# Editing a minibinder against a cyanobacterial ferredoxin

The target is a ferredoxin from Cyanophyceae, or possibly one domain of it. Its site is mostly helical and mixes charged, polar and nonpolar side chains. The binder is a 93-residue minibinder.

Target sequence: MSEVSRLQETVNNLALQKIQRHIFLCADQTKPKCCSHEAGVESWNYLKRRLSELKLDQPNSDPSCLVFRTKANCLRVCCSGPILLIYPEGVWYQKATPEVIERIIQEHLLNNCLVEEYLFLHRCLPNSELQTDQVP

Starting binder: QSLAALLRERAEGEEGRRIFRLALREIEALARESEDEEERREAERLLRQARSIPPEFAPPAIFLRGLAARLRRGGSRFMRRFERRMRRALRRS

Predicted complex (target, then binder):
């Protein structure tokens, strides 16, 4: 099986073309600057479990709700962690303990509303470098 | 005062627990009574979400904040029916 064929199969199996949100959580850090290593691991395990229980991370469930998650060694914000980032909205949350993550799931992921109490940055990244505005 | 604001303001403590139980009762009623399959699925989804919140994180407060957020977004027939029922139920209590 070619390397290209394995990539295509992986894209299809993970439904990468259909993700609606991508969560990055600072956890399992080599240098635990934003929070303790234990706190990061606890929050990561909670996020992983809850997305699975709610079937938000499953490609074949409801594609309109598909959420991808990535454990990041460092997000360069070295305080008030765990730090949790969600794209495409560009929303950065501080103090992302399991309780705060549950609020993010309930309010942000399920109901499309910011959890303003823990929000410290909201910046949607520009995409003006791509040709996406031409309509014949 | 909007229902969304009331739910956020009164999410904590004994009042929050009372409102939570009332909200679940009204969602359960909609799950059983609605003739619209999409509304029944939405109601059942909310019930599962409420039941899954870990007890140590104060499920009434978390769930009511989520409902308040959902009410602010608006739009679904289910949420409009829930809002009407909930307003009526709160007046009686």
């Amino acid at each position: 099986m070619s390397e290209v064929s394995r990539l295509q199969e992986t894209v299809n199996n993970l439904a990468l073309q259909k993700i609606q949100r991508h969560i990055f959580l600072c956890a399992d850090q080599t240098k635990p600057k934003c929070c303790s290593h234990e706190a990061g691991v606890e929050s990561w395990n909670y996020l992983k479990r809850r997305l699975s229980e709610l079937k938000l991370d499953q490609p074949n469930s409801d594609p309109s709700c598909l959420v991808f998650r990535t454990k990041a060694n460092c997000l360069r914000v070295c305080c008030s962690g765990p730090i949790l980032l969600i794209y495409p909205e560009g929303v950065w949350y501080q103090k992302a303990t399991p309780e705060v993550i549950e609020r993010i799931i309930q309010e942000h992921l399920l109901n499309n509303c910011l959890v303003e109490e823990y929000l410290f940055l909201h910046r949607c990244l520009p995409n003006s470098e791509l040709q996406t505005d031409q309509v014949p | 005062q909007s229902l969304a604001a009331l739910l956020r303001e009164r999410a904590e403590g004994e009042e929050g627990r009372r409102i939570f139980r009332l909200a679940l009762r009204e969602i359960e009623a909609l799950a059983r009574e609605s003739e619209d399959e999409e509304e029944r699925r939405e109601a059942e989804r909310l019930l599962r979400q409420a039941r899954s919140i870990p007890p140590e994180f104060a499920p009434p407060a978390i769930f009511l904040r989520g409902l308040a957020a959902r009410l602010r977004r608006g739009g679904s027939r289910f949420m409009r029916r829930f809002e009407r029922r909930m307003r009526r139920a709160l007046r009686r209590s």

One part of the target's site runs from Tyr46 to Leu54, and the other from Pro98 to Asn111, continuing into a loop at Asn112 and Cys113. All structures here are computed, and each edit's effect is inferred from those predictions, with nothing measured. Every step edits the binder and compares it with the reference, the best design so far.

## Helix 4 and the loop leading into it

Do Ala69Val and Arg73Leu together improve affinity for the target? No, predicted affinity drops sharply. In the reference, these helix 4 residues rest against the target, Ala69 on Glu107 and Cys113, and Arg73 on Asn111. The variant cannot be placed reliably. Added nonpolar bulk may suit this largely polar patch poorly, though neither edit can be blamed alone.

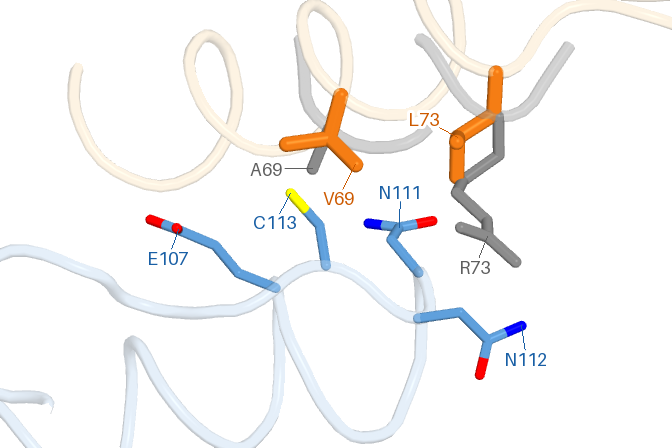
Ala69Val and Arg73Leu near the target's Glu107, Asn111 and Cys113, with old side chains gray, new ones orange and target residues blue. Throughout, dashed lines are the polar contacts of just the one model drawn; the text counts only contacts that most of the models share.

What consequence do Ala58Asp and Pro59Gly have for binding? Predicted binding becomes stronger, and both edits are kept. Neither old residue touches the target consistently, nor does Gly59, but Asp58 makes a backbone hydrogen bond to the target's Glu99. The binder's Phe57 also gains contact with Glu102, and its Arg65 with Glu107. The pair may let the loop and the start of helix 4 settle closer.

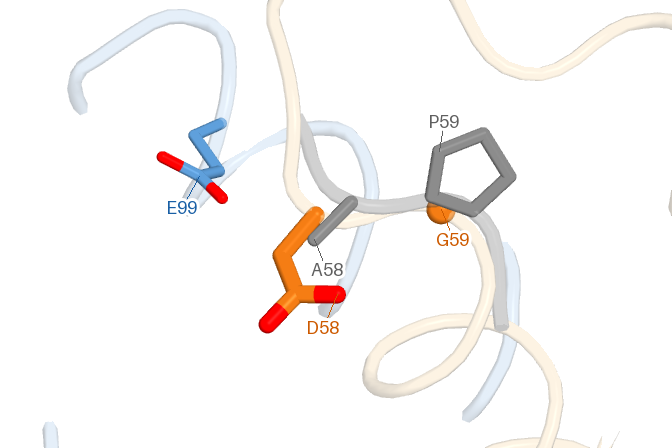
Ala58Asp and Pro59Gly beside the target's Glu99.

Is Arg73Gln good or bad for binding? Bad, by prediction, so the reference stays. Arg73 here lies against the target's Asn111 and hydrogen-bonds to the backbone of Leu110. Glutamine gives up that bond for others, to Asn112 and the backbone of Asn111. The arginine's bond may be worth more, but the contacts do not settle it.

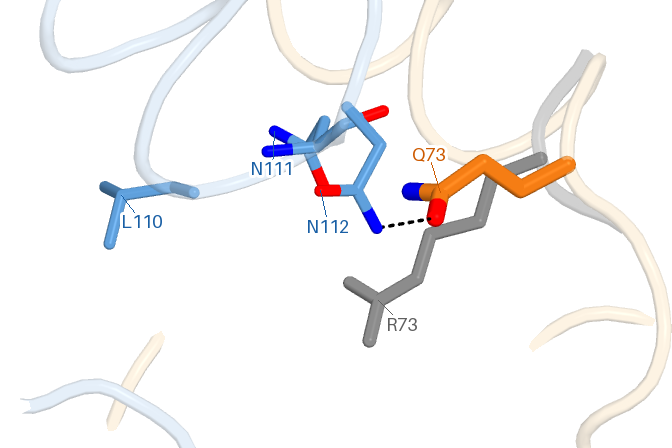
Arg73Gln with the target's Leu110, Asn111 and Asn112.

Which binds more strongly, Phe57Val or the reference? The variant appears far stronger in the model and becomes the reference. Both side chains at this loop position touch the target's Tyr46, Pro98, Glu99 and Glu102. With valine, the binder's Pro54 also reaches Arg49 and Arg50, and its Glu56 reaches Tyr46. A compact nonpolar group probably fills the spot while letting the rest of the loop lie down.

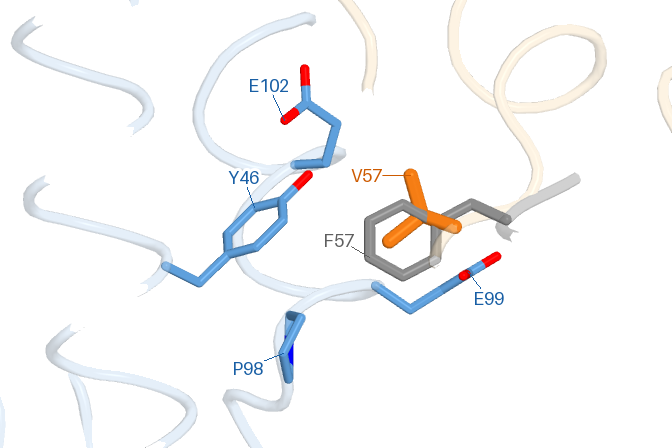
Phe57Val among the target's Tyr46, Pro98, Glu99 and Glu102.

Do Val57Ala and Ile62Arg improve binding, or are they a liability? They are a large predicted liability, leaving no dependable pose. Alanine trims the loop's contact with the target's Tyr46 and Pro98. Arginine replaces a helix 4 isoleucine that nestles among the target's Glu99, Glu102, Arg103 and Gln106. Lost packing, crowding or repulsion from Arg103 could each contribute.

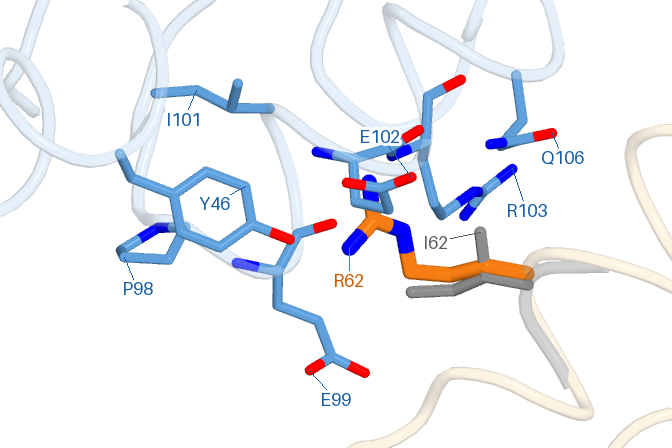
Val57Ala and Ile62Arg, with position 62 shown in close-up on the earlier pose, near the target's Glu99, Glu102, Arg103 and Gln106.

Does affinity rise with Val57Tyr and Arg73Ala? No, computed affinity falls steeply, and the binder finds no convincing placement. Tyrosine puts a ring back beside the target's Tyr46 and Pro98, while alanine removes the long side chain touching Asn111. Crowding at 57 would fit the earlier result with phenylalanine, but this step does not separate the edits.

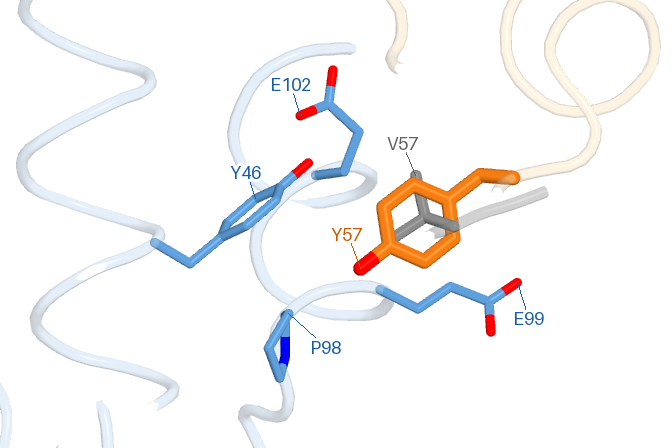
Val57Tyr, made together with Arg73Ala, among the target's Tyr46, Pro98, Glu99 and Glu102.

## The helices on either side of the loop

What does Ser52Arg do to binding? Predicted binding is essentially unchanged, and serine stays. At the end of helix 3, Ser52 hydrogen-bonds to the target's Arg50 through both backbone and side chain. Arginine retains only the backbone bond, which suggests that the hydroxyl is dispensable.

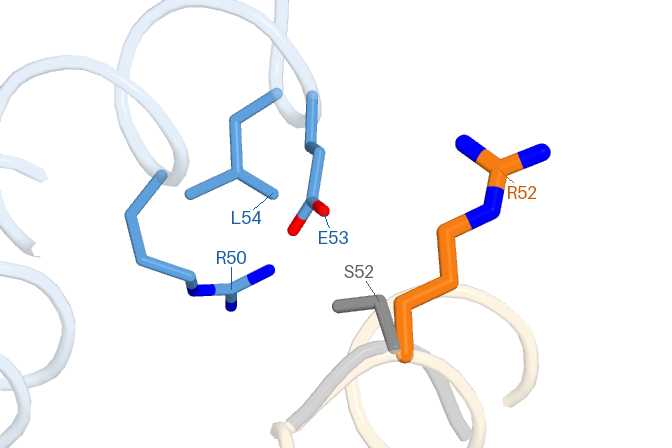
Ser52Arg near the target's Arg50, Glu53 and Leu54.

Is Arg73Gln good or bad for the current reference, which carries Val57? Neither, by prediction, and the edit is not kept. In this reference Arg73 merely leans on the target's Asn111, without the bond to Leu110. Glutamine preserves that contact and adds hydrogen bonds to Asn111. Having less to lose may explain why the same edit fares differently here.

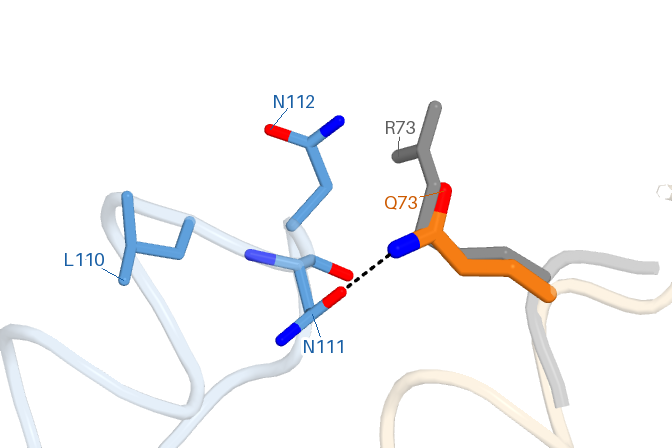
Arg73Gln beside the target's Leu110, Asn111 and Asn112.

How does Arg65Gln rank against the reference? The reference is predicted to bind more strongly. Arg65, in helix 4, touches the target's Glu107 and Arg103, despite sharing the latter's charge. Glutamine keeps only Arg103, and the binder's Gly66 and Ala69 lose their hold on Asn111. The binder's Arg8 gains a salt bridge to Glu107, though it too sits near Arg103. Arg65's reach to Glu107 seems to outweigh the repulsion.

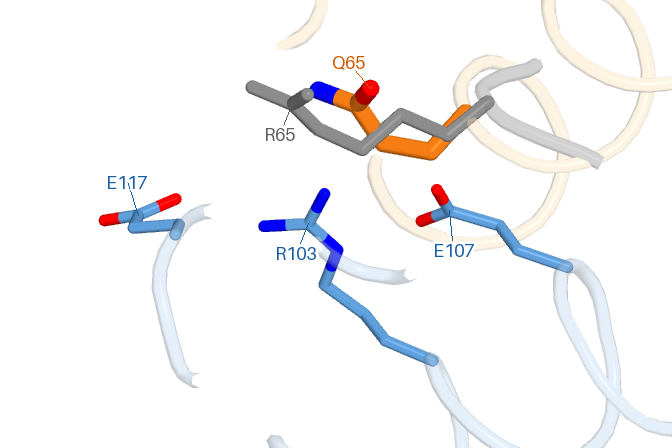
Arg65Gln with the target's Arg103, Glu107 and Glu117.

Is Ser52Pro a help or a liability? It is a predicted liability and is dropped. Proline only grazes the target's Arg50, losing serine's hydrogen bonds, and a new contact between the binder's Gln49 and the target's Leu110 does not compensate. Since arginine is tolerated here, the likely cost is the backbone bond, which proline's rigid ring may pull out of line.

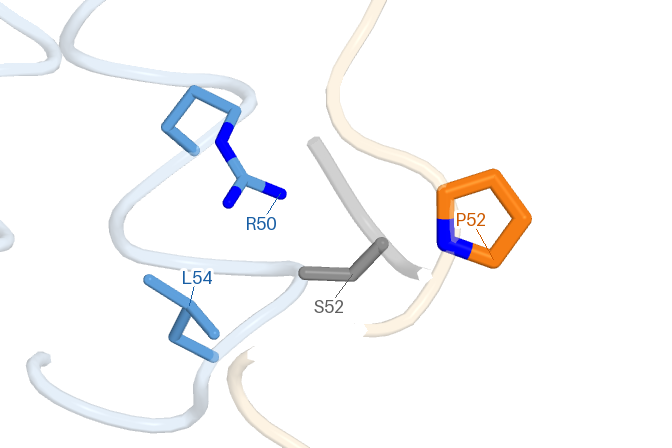
Ser52Pro near the target's Arg50 and Leu54.

## The loop against the target's Tyr46

Does Pro54Ile improve affinity? No, predicted affinity drops greatly, with no reliable pose remaining. The binder's Pro54 sits against the target's Tyr46, Arg49 and Arg50. Isoleucine is also nonpolar, so proline's flat ring or its restraint on the loop's backbone is probably what matters.

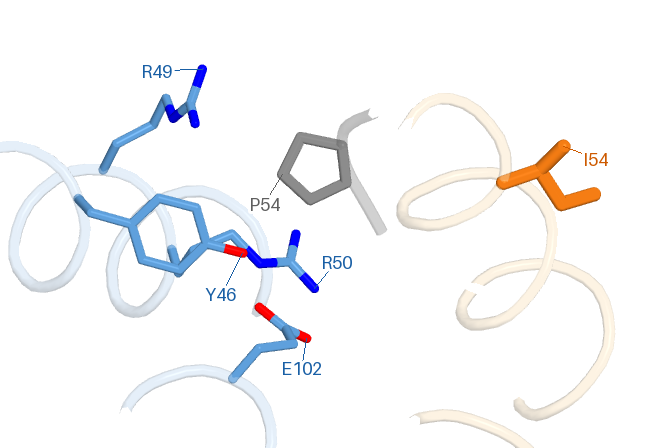
Pro54Ile, laid onto the earlier pose, with the target's Tyr46, Arg49 and Arg50.

What follows from Val57Ser? Modelled binding becomes much weaker, and the placement becomes uncertain. Serine replaces valine's branched hydrocarbon with a small polar group beside the target's Tyr46 and Pro98. Taken with the phenylalanine result, this single edit suggests that the position needs nonpolar bulk, but only a moderate amount.

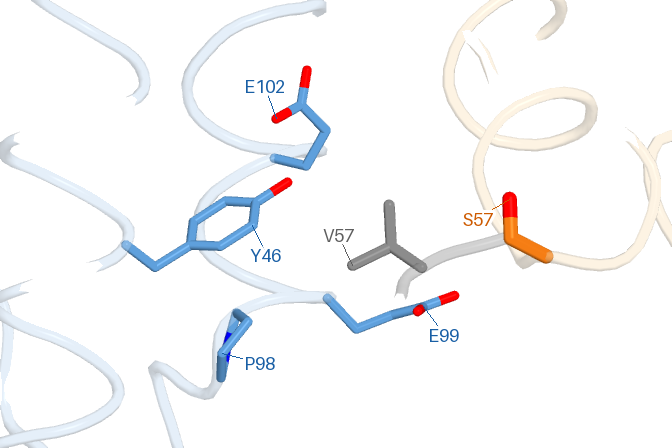
Val57Ser, laid onto the earlier pose, among the target's Tyr46, Pro98, Glu99 and Glu102.

## Across the target's helix from Glu99 to Asn111

Are Gly66His and Arg73His good or bad for binding? Very bad, by prediction. Gly66's backbone hydrogen bond to the target's Asn111 gives way to a histidine contact with Gln106. His73 leaves Asn111 and just brushes Cys113. The binder's Arg65 also loses Glu107, and its Ala69 loses Asn111. A ring at 66 may prop helix 4 away from the target, although the edit at 73 could share the blame.

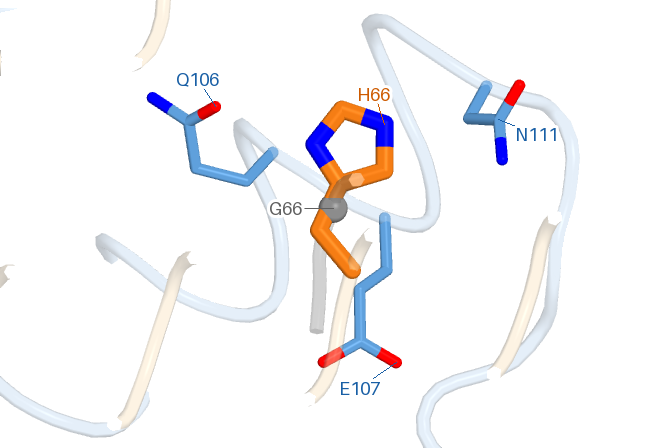
Gly66His, made together with Arg73His, near the target's Gln106, Glu107 and Asn111.

Which is the stronger binder, Ile62Trp or the reference? The reference, by a wide computed margin. Tryptophan keeps isoleucine's target neighbours, Glu99, Glu102, Arg103 and Gln106, and even adds hydrogen bonds, but the binder shifts. Helix 3 gains contacts with the target's Gln106 and Asn111, while the binder's Ser52 loses its hydrogen bond to Arg50, Pro54 leaves Arg49 and Val57 leaves Glu102. The large ring seems to lever the loop out of place.

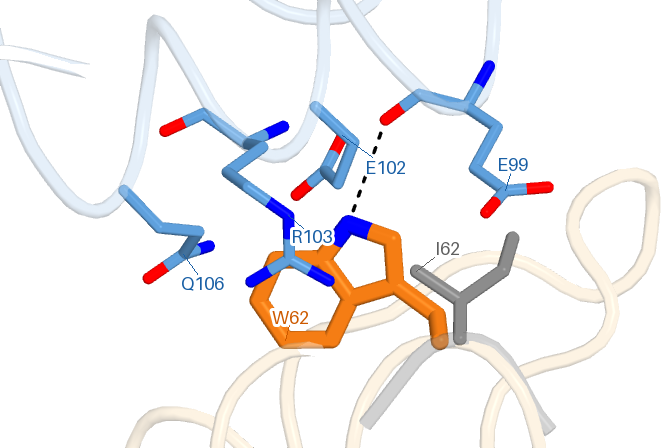
Ile62Trp, with the old binder laid onto the new pose, among the target's Glu99, Glu102, Arg103 and Gln106.

Does Gln49Ile improve binding or hinder it? It improves predicted binding and is carried forward. The binder's Gln49, in helix 3, only skims the target's Leu54 and Leu110, whereas isoleucine settles against Leu110. A nonpolar partner probably covers this leucine better than an amide can.

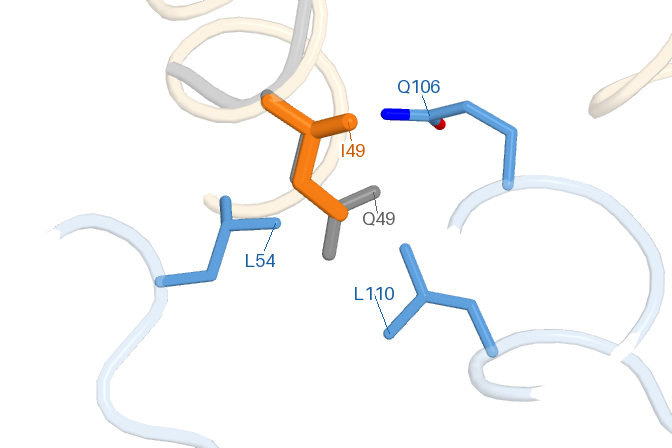
Gln49Ile with the target's Leu54, Gln106 and Leu110.

## The loop and helix 4 together

Do Glu56Gln and Arg70Lys raise affinity? No, predicted affinity is about steady, and the reference stands. Gln56 stays against the target's Tyr46, trading the glutamate's salt bridge with Arg49 for hydrogen bonds to Arg49 and Glu42 and a contact with Pro98. Lys70 touches the target's Asn111 as arginine does. These exchanges seem roughly even, though opposing effects could cancel.

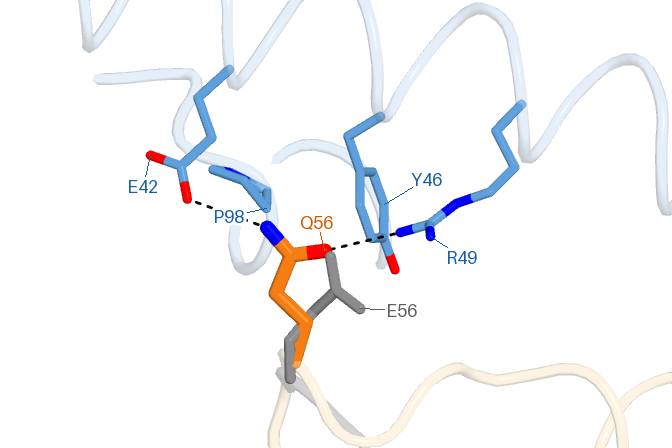
Glu56Gln, made together with Arg70Lys, near the target's Glu42, Tyr46, Arg49 and Pro98.

## What this target wants

The best design carries Gln49Ile, Phe57Val, Ala58Asp and Pro59Gly. It is predicted to bind far better than the start, with a confidently modelled interface.

Final binder: QSLAALLRERAEGEEGRRIFRLALREIEALARESEDEEERREAERLLRIARSIPPEVDGPAIFLRGLAARLRRGGSRFMRRFERRMRRALRRS

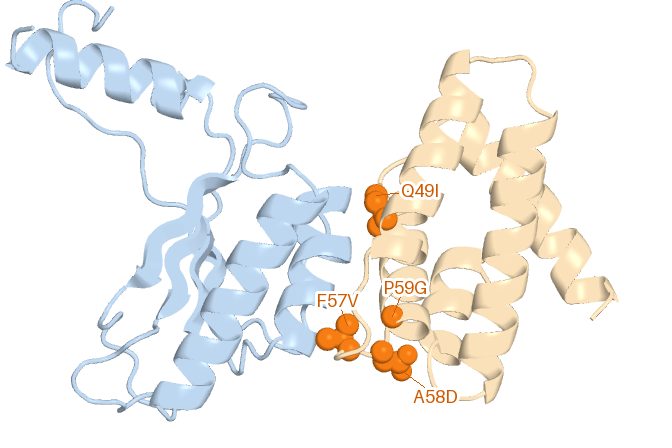
The final complex, with the target pale blue, the binder pale orange and side chains that differ from the start as orange spheres.

The predictions favor a snug binder loop, with Pro54 against the target's Tyr46 and Arg50, and compact, nonpolar Val57 against Tyr46 and Pro98. Asp58 and Gly59 help as a pair, with a backbone bond to the target's Glu99. In helix 3, they favor nonpolar Ile49 on the target's Leu110 and a residue at 52 that preserves the backbone bond to Arg50.

Along helix 4, they favor medium-sized Ile62 and a long, positive Arg65 reaching the target's Glu107. Small Gly66 and Ala69 are worth keeping, although they are changed only in paired edits. Positions 56, 70 and 73 appear to allow some similar polar substitutes, depending on context.

The changes to avoid, by these predictions, are a ring or a small polar group at 57, tryptophan at 62, proline at 52 and loss of proline at 54. Extra hydrogen bonds appear to be a poor trade if they unseat the loop.